# Substitutions in a nanobody directed at a RelE/ParE family toxin

The target was a type II toxin-antitoxin system RelE/ParE family toxin from Sphaerotilaceae.

Target sequence: MTPKYTVTLLQEAVEDLRRLEDFSIERELASETPDWTNPQRALDAIREGMRLLSWSPFTCRRAELGNGRSRELIVPFGGTGYIVLFEIVGDHVIVGAVRHQREEDYRH

Starting nanobody (the binder), numbered sequentially rather than by an antibody scheme: EVQLVESGGGQVETGGSLRLSCQASGSLDSIKVMAWFRQRPGKEREFVATILISKGITTYGSSVKGRFTISRDNAKSTVYLQMNSLKPEDTAVYYCYALLFGGNSWGQGTQVTVSS

Co-folded model of the target and the binder:
Amino acid sequence: MTPKYTVTLLQEAVEDLRRLEDFSIERELASETPDWTNPQRALDAIREGMRLLSWSPFTCRRAELGNGRSRELIVPFGGTGYIVLFEIVGDHVIVGAVRHQREEDYRH
Amino acid sequence: EVQLVESGGGQVETGGSLRLSCQASGSLDSIKVMAWFRQRPGKEREFVATILISKGITTYGSSVKGRFTISRDNAKSTVYLQMNSLKPEDTAVYYCYALLFGGNSWGQGTQVTVSS
Repeated sequence: MTPKYTVTLLQEAVEDLRRLEDFSIERELASETPDWTNPQRALDAIREGMRLLSWSPFTCRRAELGNGRSRELIVPFGGTGYIVLFEIVGDHVIVGAVRHQREEDYRH
Repeated sequence: EVQLVESGGGQVETGGSLRLSCQASGSLDSIKVMAWFRQRPGKEREFVATILISKGITTYGSSVKGRFTISRDNAKSTVYLQMNSLKPEDTAVYYCYALLFGGNSWGQGTQVTVSS
């Protein structure tokens, strides 16, 4: 039986999700052919990735930053993707940040 | 979750006008974006107009710019699409769309038919 982990988002990660959605809204406002399902679809992809961490969080690679305990999940979306940064503590997965793969997020 | 109900569709002659309404359940305060899309016969659903609820910023598809106007009435939790100078190619099912944080909703659609 595969171990299950409880996935918990720190407030900073929740705020990252809000900023990512706002960024997606602004991108669609600037588009000549907006697809207003994209902001929700992006968040849904991230949520599905985080849900999967409850099953196999150790299969994610270690992040380059941190003290060797941080890991990252790459979430593909469209031609780009998102990075979910987390740590495993006991039977918990603690998500501390979410960022766009091609952009620096200075609010980690 | 927000429910959206469109109304105001119907049949109109070329050059005529219609106003579509989309009423949201509850307050518009929880909604970030309201938009109209349409699906013409045999075509994919396409963008028509957007309003950013907090700032009132509007955008339009190139085929309707100058003829259609999106607006809102916060007191009635309603967004409107005023359609002027209608053409047969505007014949479509028009759908209201709302984007909230972490969620979205579509209305059921209302038919607009523009006859020559």

All structures and changes in binding described here were computed by a structure prediction model, not measured.

## CDR3 and its neighbouring loops

The first mutant, Y97->R/L99->F in the binder's CDR3, was predicted to bind more weakly than the starting design. It exchanged an aromatic ring for a positive charge and enlarged a nearby hydrophobic side chain. Neither design could be placed reliably on the target, so there were no contacts to explain the difference, and the start remained the running best.

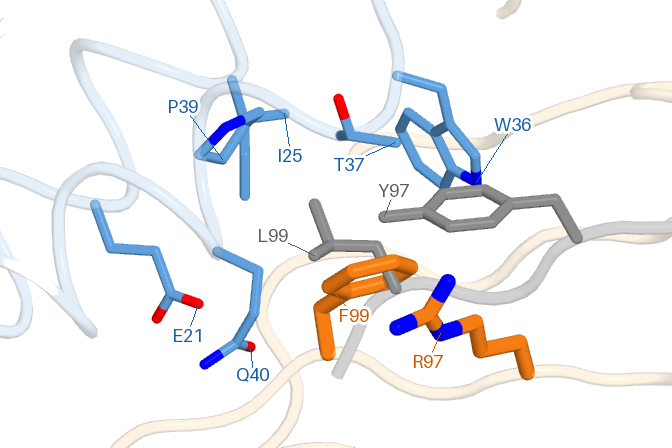
Y97->R/L99->F near target E21, I25, W36, T37, P39 and Q40, with old side chains in gray, new ones in orange and target residues in blue. Here and below, any dashes link polar atoms that lie close in one sampled model; the description keeps to bonds found in a majority of the models.

For F101->P/N104->D, also in CDR3, the predicted effect was negative. Proline removed a large ring and restricted the backbone, while aspartate put a charge in place of a neutral amide. The binding mode stayed uncertain, and the two effects could not be separated.

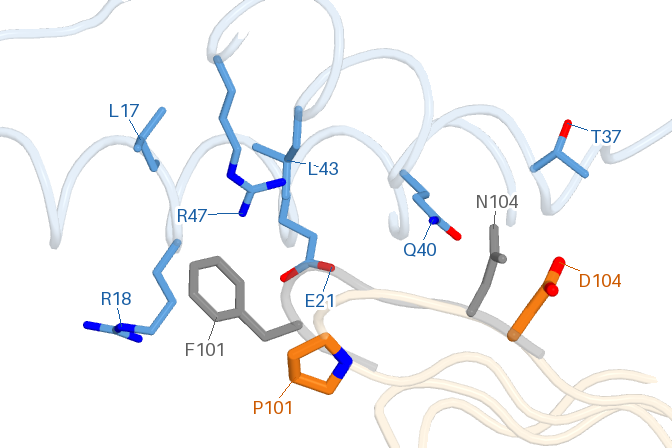
F101->P/N104->D with target L17, R18, E21, Q40, L43 and R47.

V33->Q/F101->A was computed to be unfavorable relative to the start. It made a CDR1 position polar and cut the CDR3 phenylalanine back to a methyl group. Both substitutions reduced hydrophobic surface, although no dependable model showed whether that surface had met the target.

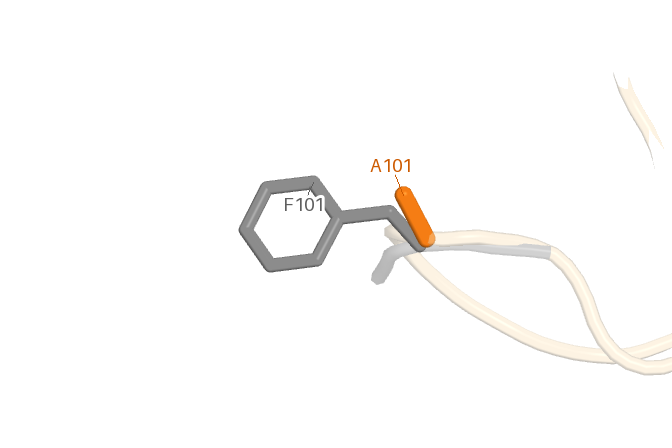
F101->A, with the old binder laid onto the new pose and no target residue close enough to draw.

The single substitution F101->Q was likewise expected to give a weaker binder. Glutamine is fairly long, but it is flexible and polar. The result suggested that the ring at 101 was useful, though no partner for it could be identified.

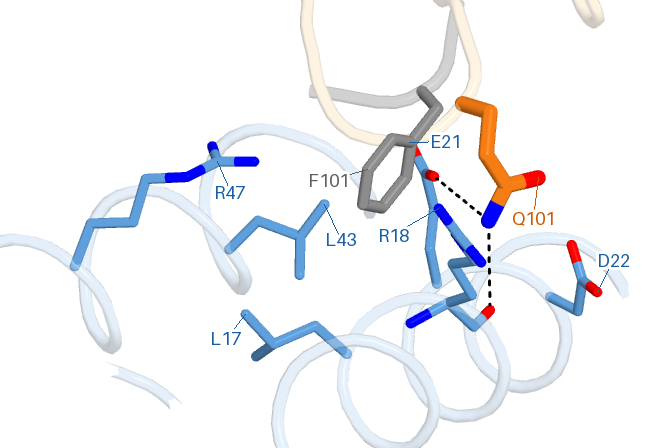
F101->Q with target L17, R18, E21, D22, L43 and R47.

With Y97->Q, the nanobody was predicted to bind more weakly than the start. Glutamine can form hydrogen bonds, as tyrosine can, but lacks its broad, flat face. That may have been the relevant loss, but the complex was too uncertain to confirm it.

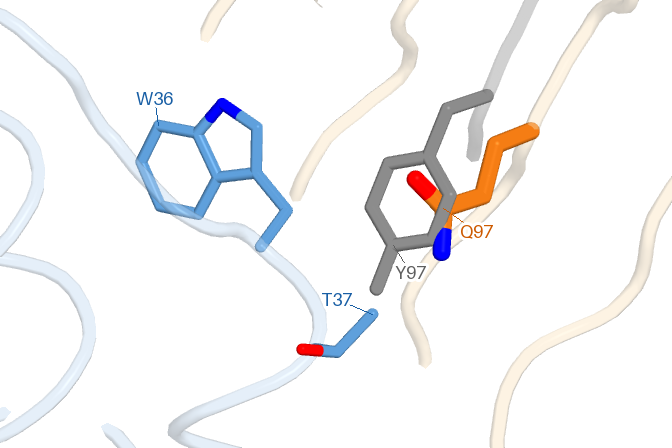
Y97->Q beside target W36 and T37.

L52->R/L100->T had a negative predicted effect. A leucine in CDR2 became charged, and one in CDR3 became smaller and polar. With no settled orientation before or after, the loss could not be traced to either loop.

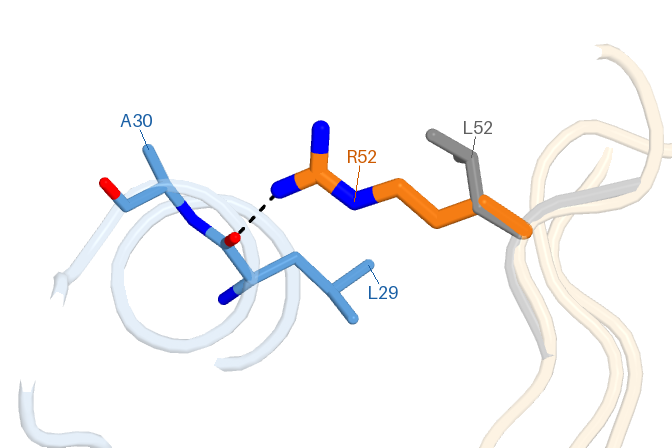
L52->R near target L29 and A30, with the old binder laid onto the new pose.

The mutant V33->S/N104->D was expected to be a weaker binder than the start. It placed a small hydroxyl side chain in CDR1 and an acid in CDR3, and no trustworthy contacts emerged. Both positions had now been changed twice, but never alone.

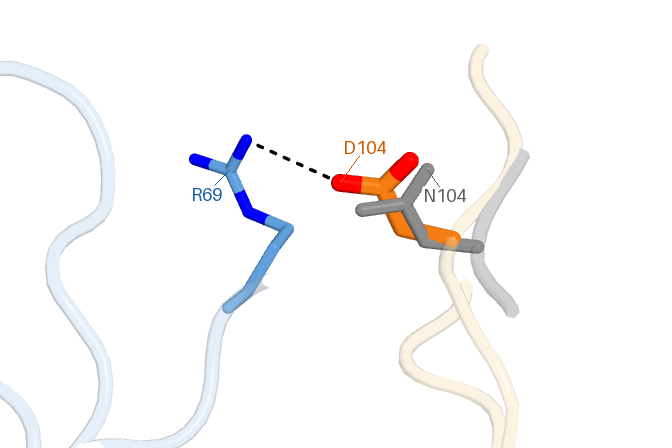
N104->D near target R69, with the old binder laid onto the new pose.

L52->N/G102->P was computed to be unfavorable. The CDR2 leucine became an amide, and a flexible glycine in CDR3 became the most constrained of residues. Proline might have excluded a useful loop shape, but the models were too uncertain to distinguish this from an effect at 52.

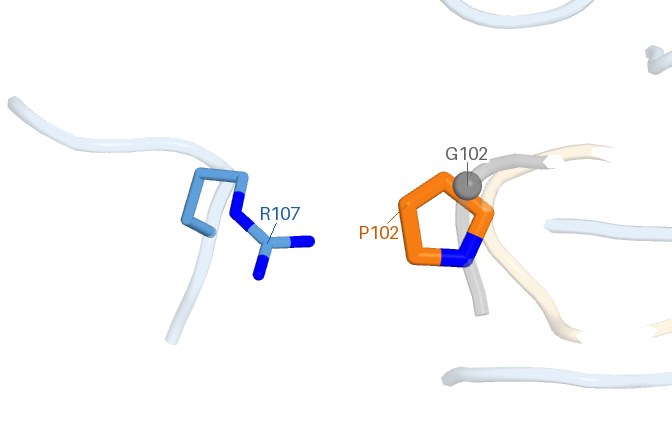
G102->P near target R107, with the old binder laid onto the new pose.

The predicted effect of Y97->D was negative. A short, negatively charged side chain served no better than glutamine as a replacement for tyrosine. Contacts again could not be assigned, but the two single substitutions together pointed to a preference for the aromatic residue.

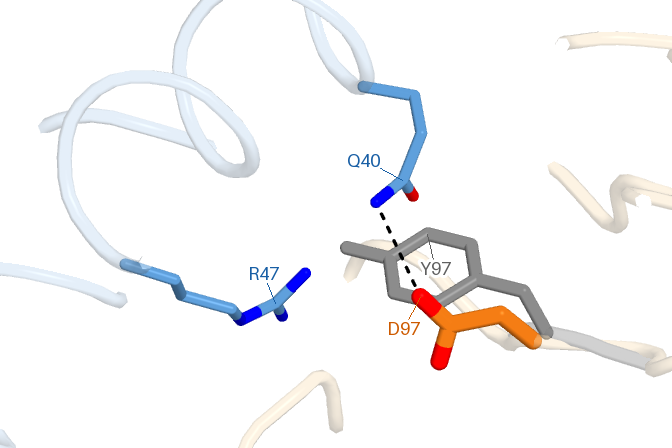
Y97->D near target Q40 and R47, with the old binder laid onto the new pose.

Y97->P/L100->Y was predicted to bind more weakly, leaving the start as the running best. It removed the tyrosine at the base of CDR3 and introduced one three residues along. The placement remained unresolved, and the result agreed with the other replacements of Y97 without isolating either substitution.

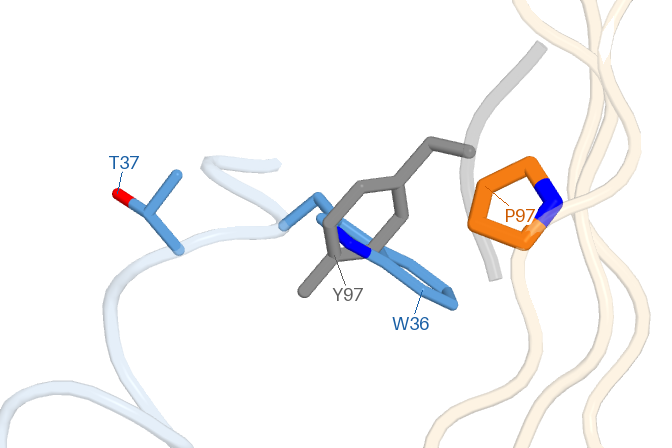
Y97->P beside target W36 and T37.

The mutant G102->N was predicted to bind more tightly than the start and became the running best. The nanobody now adopted a well-defined position on the target, in which the new CDR3 asparagine only grazed target R47. So light a contact hardly explained the gain. Replacing glycine may instead have steadied the loop in a shape that suited the target.

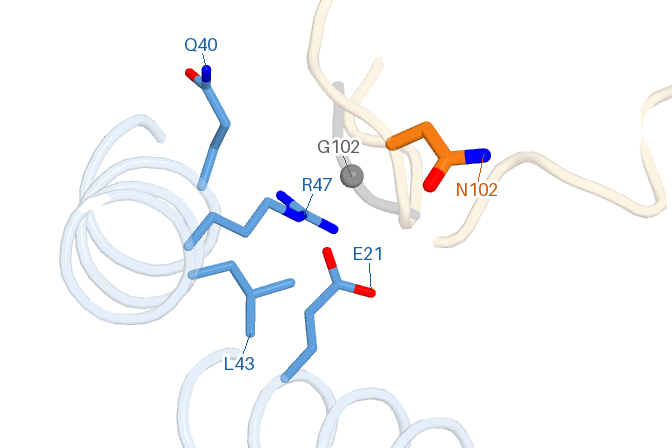
G102->N with target E21, Q40, L43 and R47.

## CDR1 and CDR3 against the target's helices

Made on the N102 design, K32->H in CDR1 was computed to be strongly unfavorable. Binder K32 had formed salt bridges with target E21 and D22 and lain against I25, whereas the mutant had no reliable binding mode. Histidine is shorter and mostly uncharged at neutral pH, so it probably could not serve this pair of acids as lysine did.

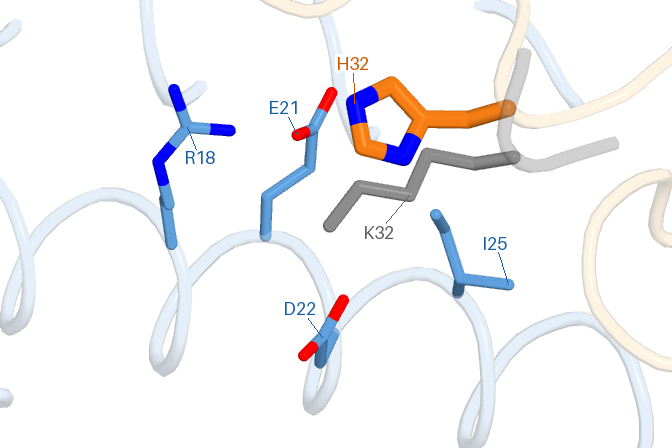
K32->H with target R18, E21, D22 and I25.

L99->I/F101->Y was expected to be a much weaker binder than the running best. Binder L99 had rested on target I25 and P39. F101 had packed against target V14, L17, R18 and L43, with a backbone hydrogen bond to R47. After the substitutions, the nanobody could no longer be positioned with confidence. Isoleucine branches closer to the backbone than leucine, and tyrosine adds a hydroxyl at a largely hydrophobic site, so either could have spoiled the fit.

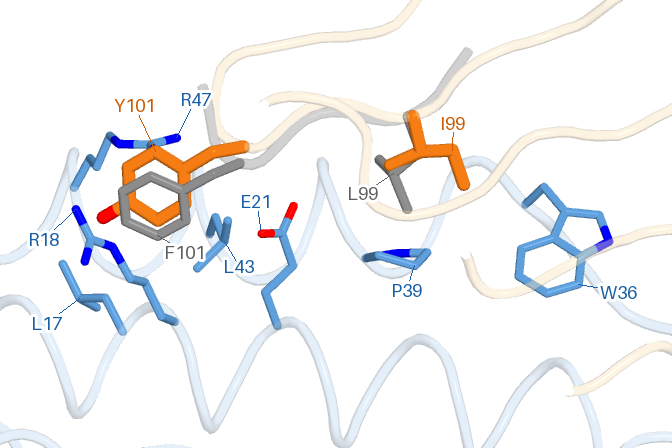
L99->I/F101->Y with target L17, R18, E21, W36, P39, L43 and R47.

For K32->R/N102->L, the predicted effect was negative. The lysine's contacts with target E21, D22 and I25 and the asparagine's light touch on R47 gave way to an uncertain complex. Arginine kept the positive charge in a bulkier group, while leucine removed the amide that had improved the prediction. Because both changed together, arginine was not ruled out at 32.

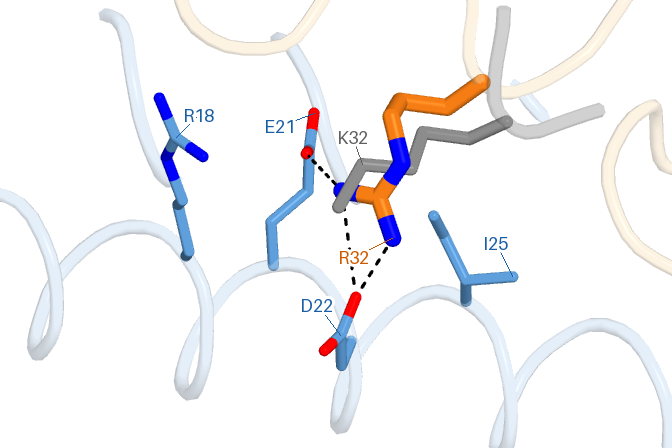
K32->R with target R18, E21, D22 and I25.

L99->Y was predicted to bind far more weakly than the running best. The leucine had fitted against target I25 and P39, but tyrosine yielded no dependable placement. A long, rigid ring with a polar tip was probably a poor match for this nonpolar patch. The earlier mutants with phenylalanine or isoleucine here were consistent with a preference for the shape of leucine, although each carried a second substitution.

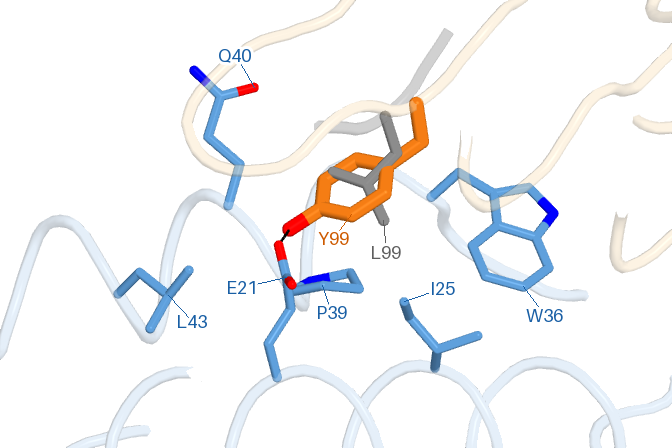
L99->Y with target E21, I25, W36, P39, Q40 and L43.

## The middle of CDR3

G103->S left predicted binding essentially unchanged and was not carried forward. The glycine had only brushed target Q40, whereas the serine made a backbone hydrogen bond to it. Neighbouring binder N102 also gained a backbone hydrogen bond to target E21, a hydrogen bond to Q40 and packing against L43. These additions brought no clear benefit, perhaps because polar groups give up bonds to water in order to pair with each other.

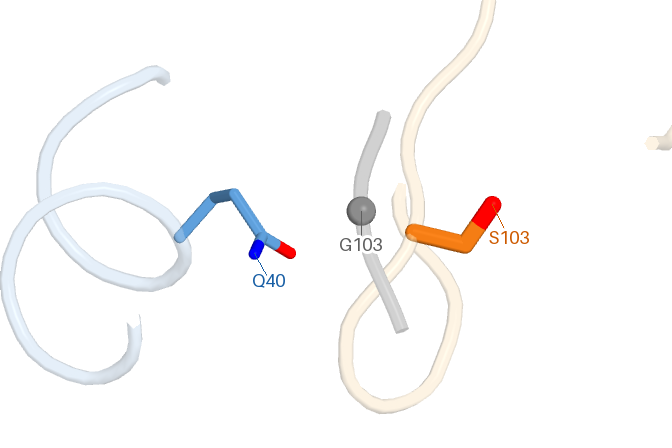
G103->S beside target Q40.

The mutant F101->W/G103->S was predicted to bind much more tightly and replaced the N102 design as the running best. Tryptophan kept the phenylalanine's packing against target L17, R18 and L43 and added E21, while giving up V14 and the backbone hydrogen bond to R47. Binder S103 and N102 made the same new contacts as in the serine mutant.

Since G103->S alone had been neutral, the gain pointed to tryptophan, although it was tested only alongside the serine. Its larger ring system plausibly covered more of the two target leucines and the aliphatic stems of R18 and E21. This reading fitted the weaker predictions for mutants with proline, alanine or glutamine at 101. The tyrosine mutant could have suffered from its hydroxyl or from the accompanying change at 99.

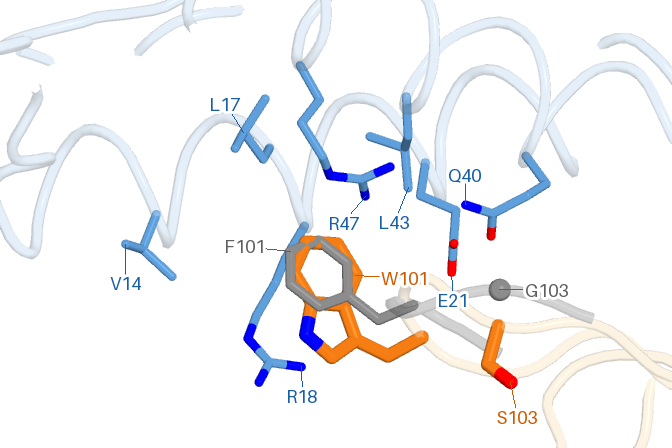
F101->W/G103->S with target V14, L17, R18, E21, Q40, L43 and R47.

## CDR1 and CDR2

Added to that design, M34->V/G56->D was computed to be favorable, and both substitutions were kept. Neither position 34 in CDR1 nor position 56 in CDR2 touched the target consistently, before or after. The new contact lay elsewhere, between binder A35 and target W36. The shorter, branched valine may have shifted its neighbour toward that ring, but any such effect was indirect and could not be separated from that of the aspartate.

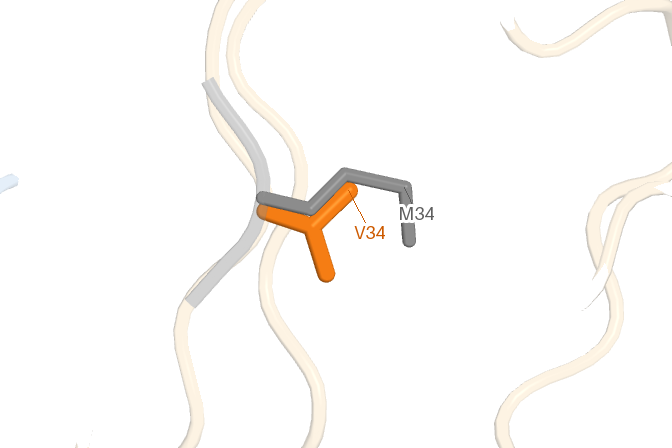
M34->V, with no target residue close enough to draw.

## The interface as a whole

The best design overall carried M34->V/G56->D/F101->W/G102->N/G103->S. It was predicted to bind much more tightly than the start, and its interface was modelled with moderate confidence.

Final nanobody sequence: EVQLVESGGGQVETGGSLRLSCQASGSLDSIKVVAWFRQRPGKEREFVATILISKDITTYGSSVKGRFTISRDNAKSTVYLQMNSLKPEDTAVYYCYALLWNSNSWGQGTQVTVSS

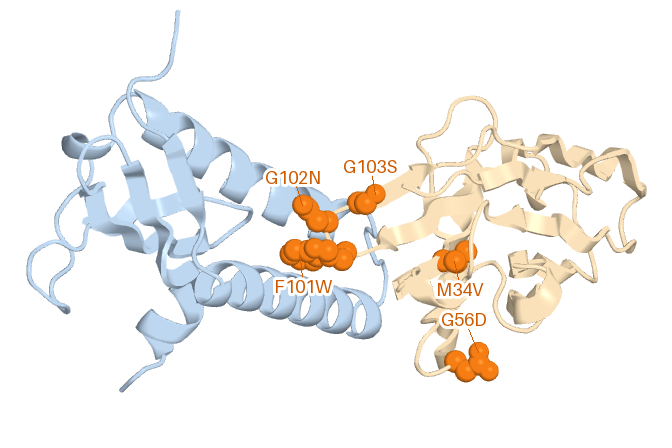
The final complex, with the target in pale blue, the binder in pale orange and side chains that differ from the start as orange spheres.

On the target's helices, the predictions favored a large aromatic side chain at binder position 101, with tryptophan the best tried, lying against L17, R18, E21 and L43. They also favored leucine at 99 against target I25 and P39, and lysine at 32 to pair with the acids E21 and D22. A compact amide suited position 102, where asparagine hydrogen-bonded to target Q40 and R47 and, through its backbone, to E21. Binder S103 and N104 also met Q40, though the serine offered no predicted gain alone.

The other focus of the modelled interface was W36, in a target loop. Binder V33, A35, T50 and Y97 surrounded it together with framework F37 and F47, and T50 also hydrogen-bonded to it. Y97 bonded to the backbone of W36 and packed against target T37, a dual role that may explain the preference for tyrosine. Framework W106 also covered T37, and F47 reached target P34. Much of this surface was never varied, so its importance was inferred from contacts alone.

The predictions argued against glutamine or aspartate at binder position 97, histidine at 32, tyrosine at 99 and glutamine at 101. Overall, they favored a binder that enclosed target W36 with aromatic and small side chains, laid a broad ring across the helical leucines and brought a long, positively charged side chain to the two acids.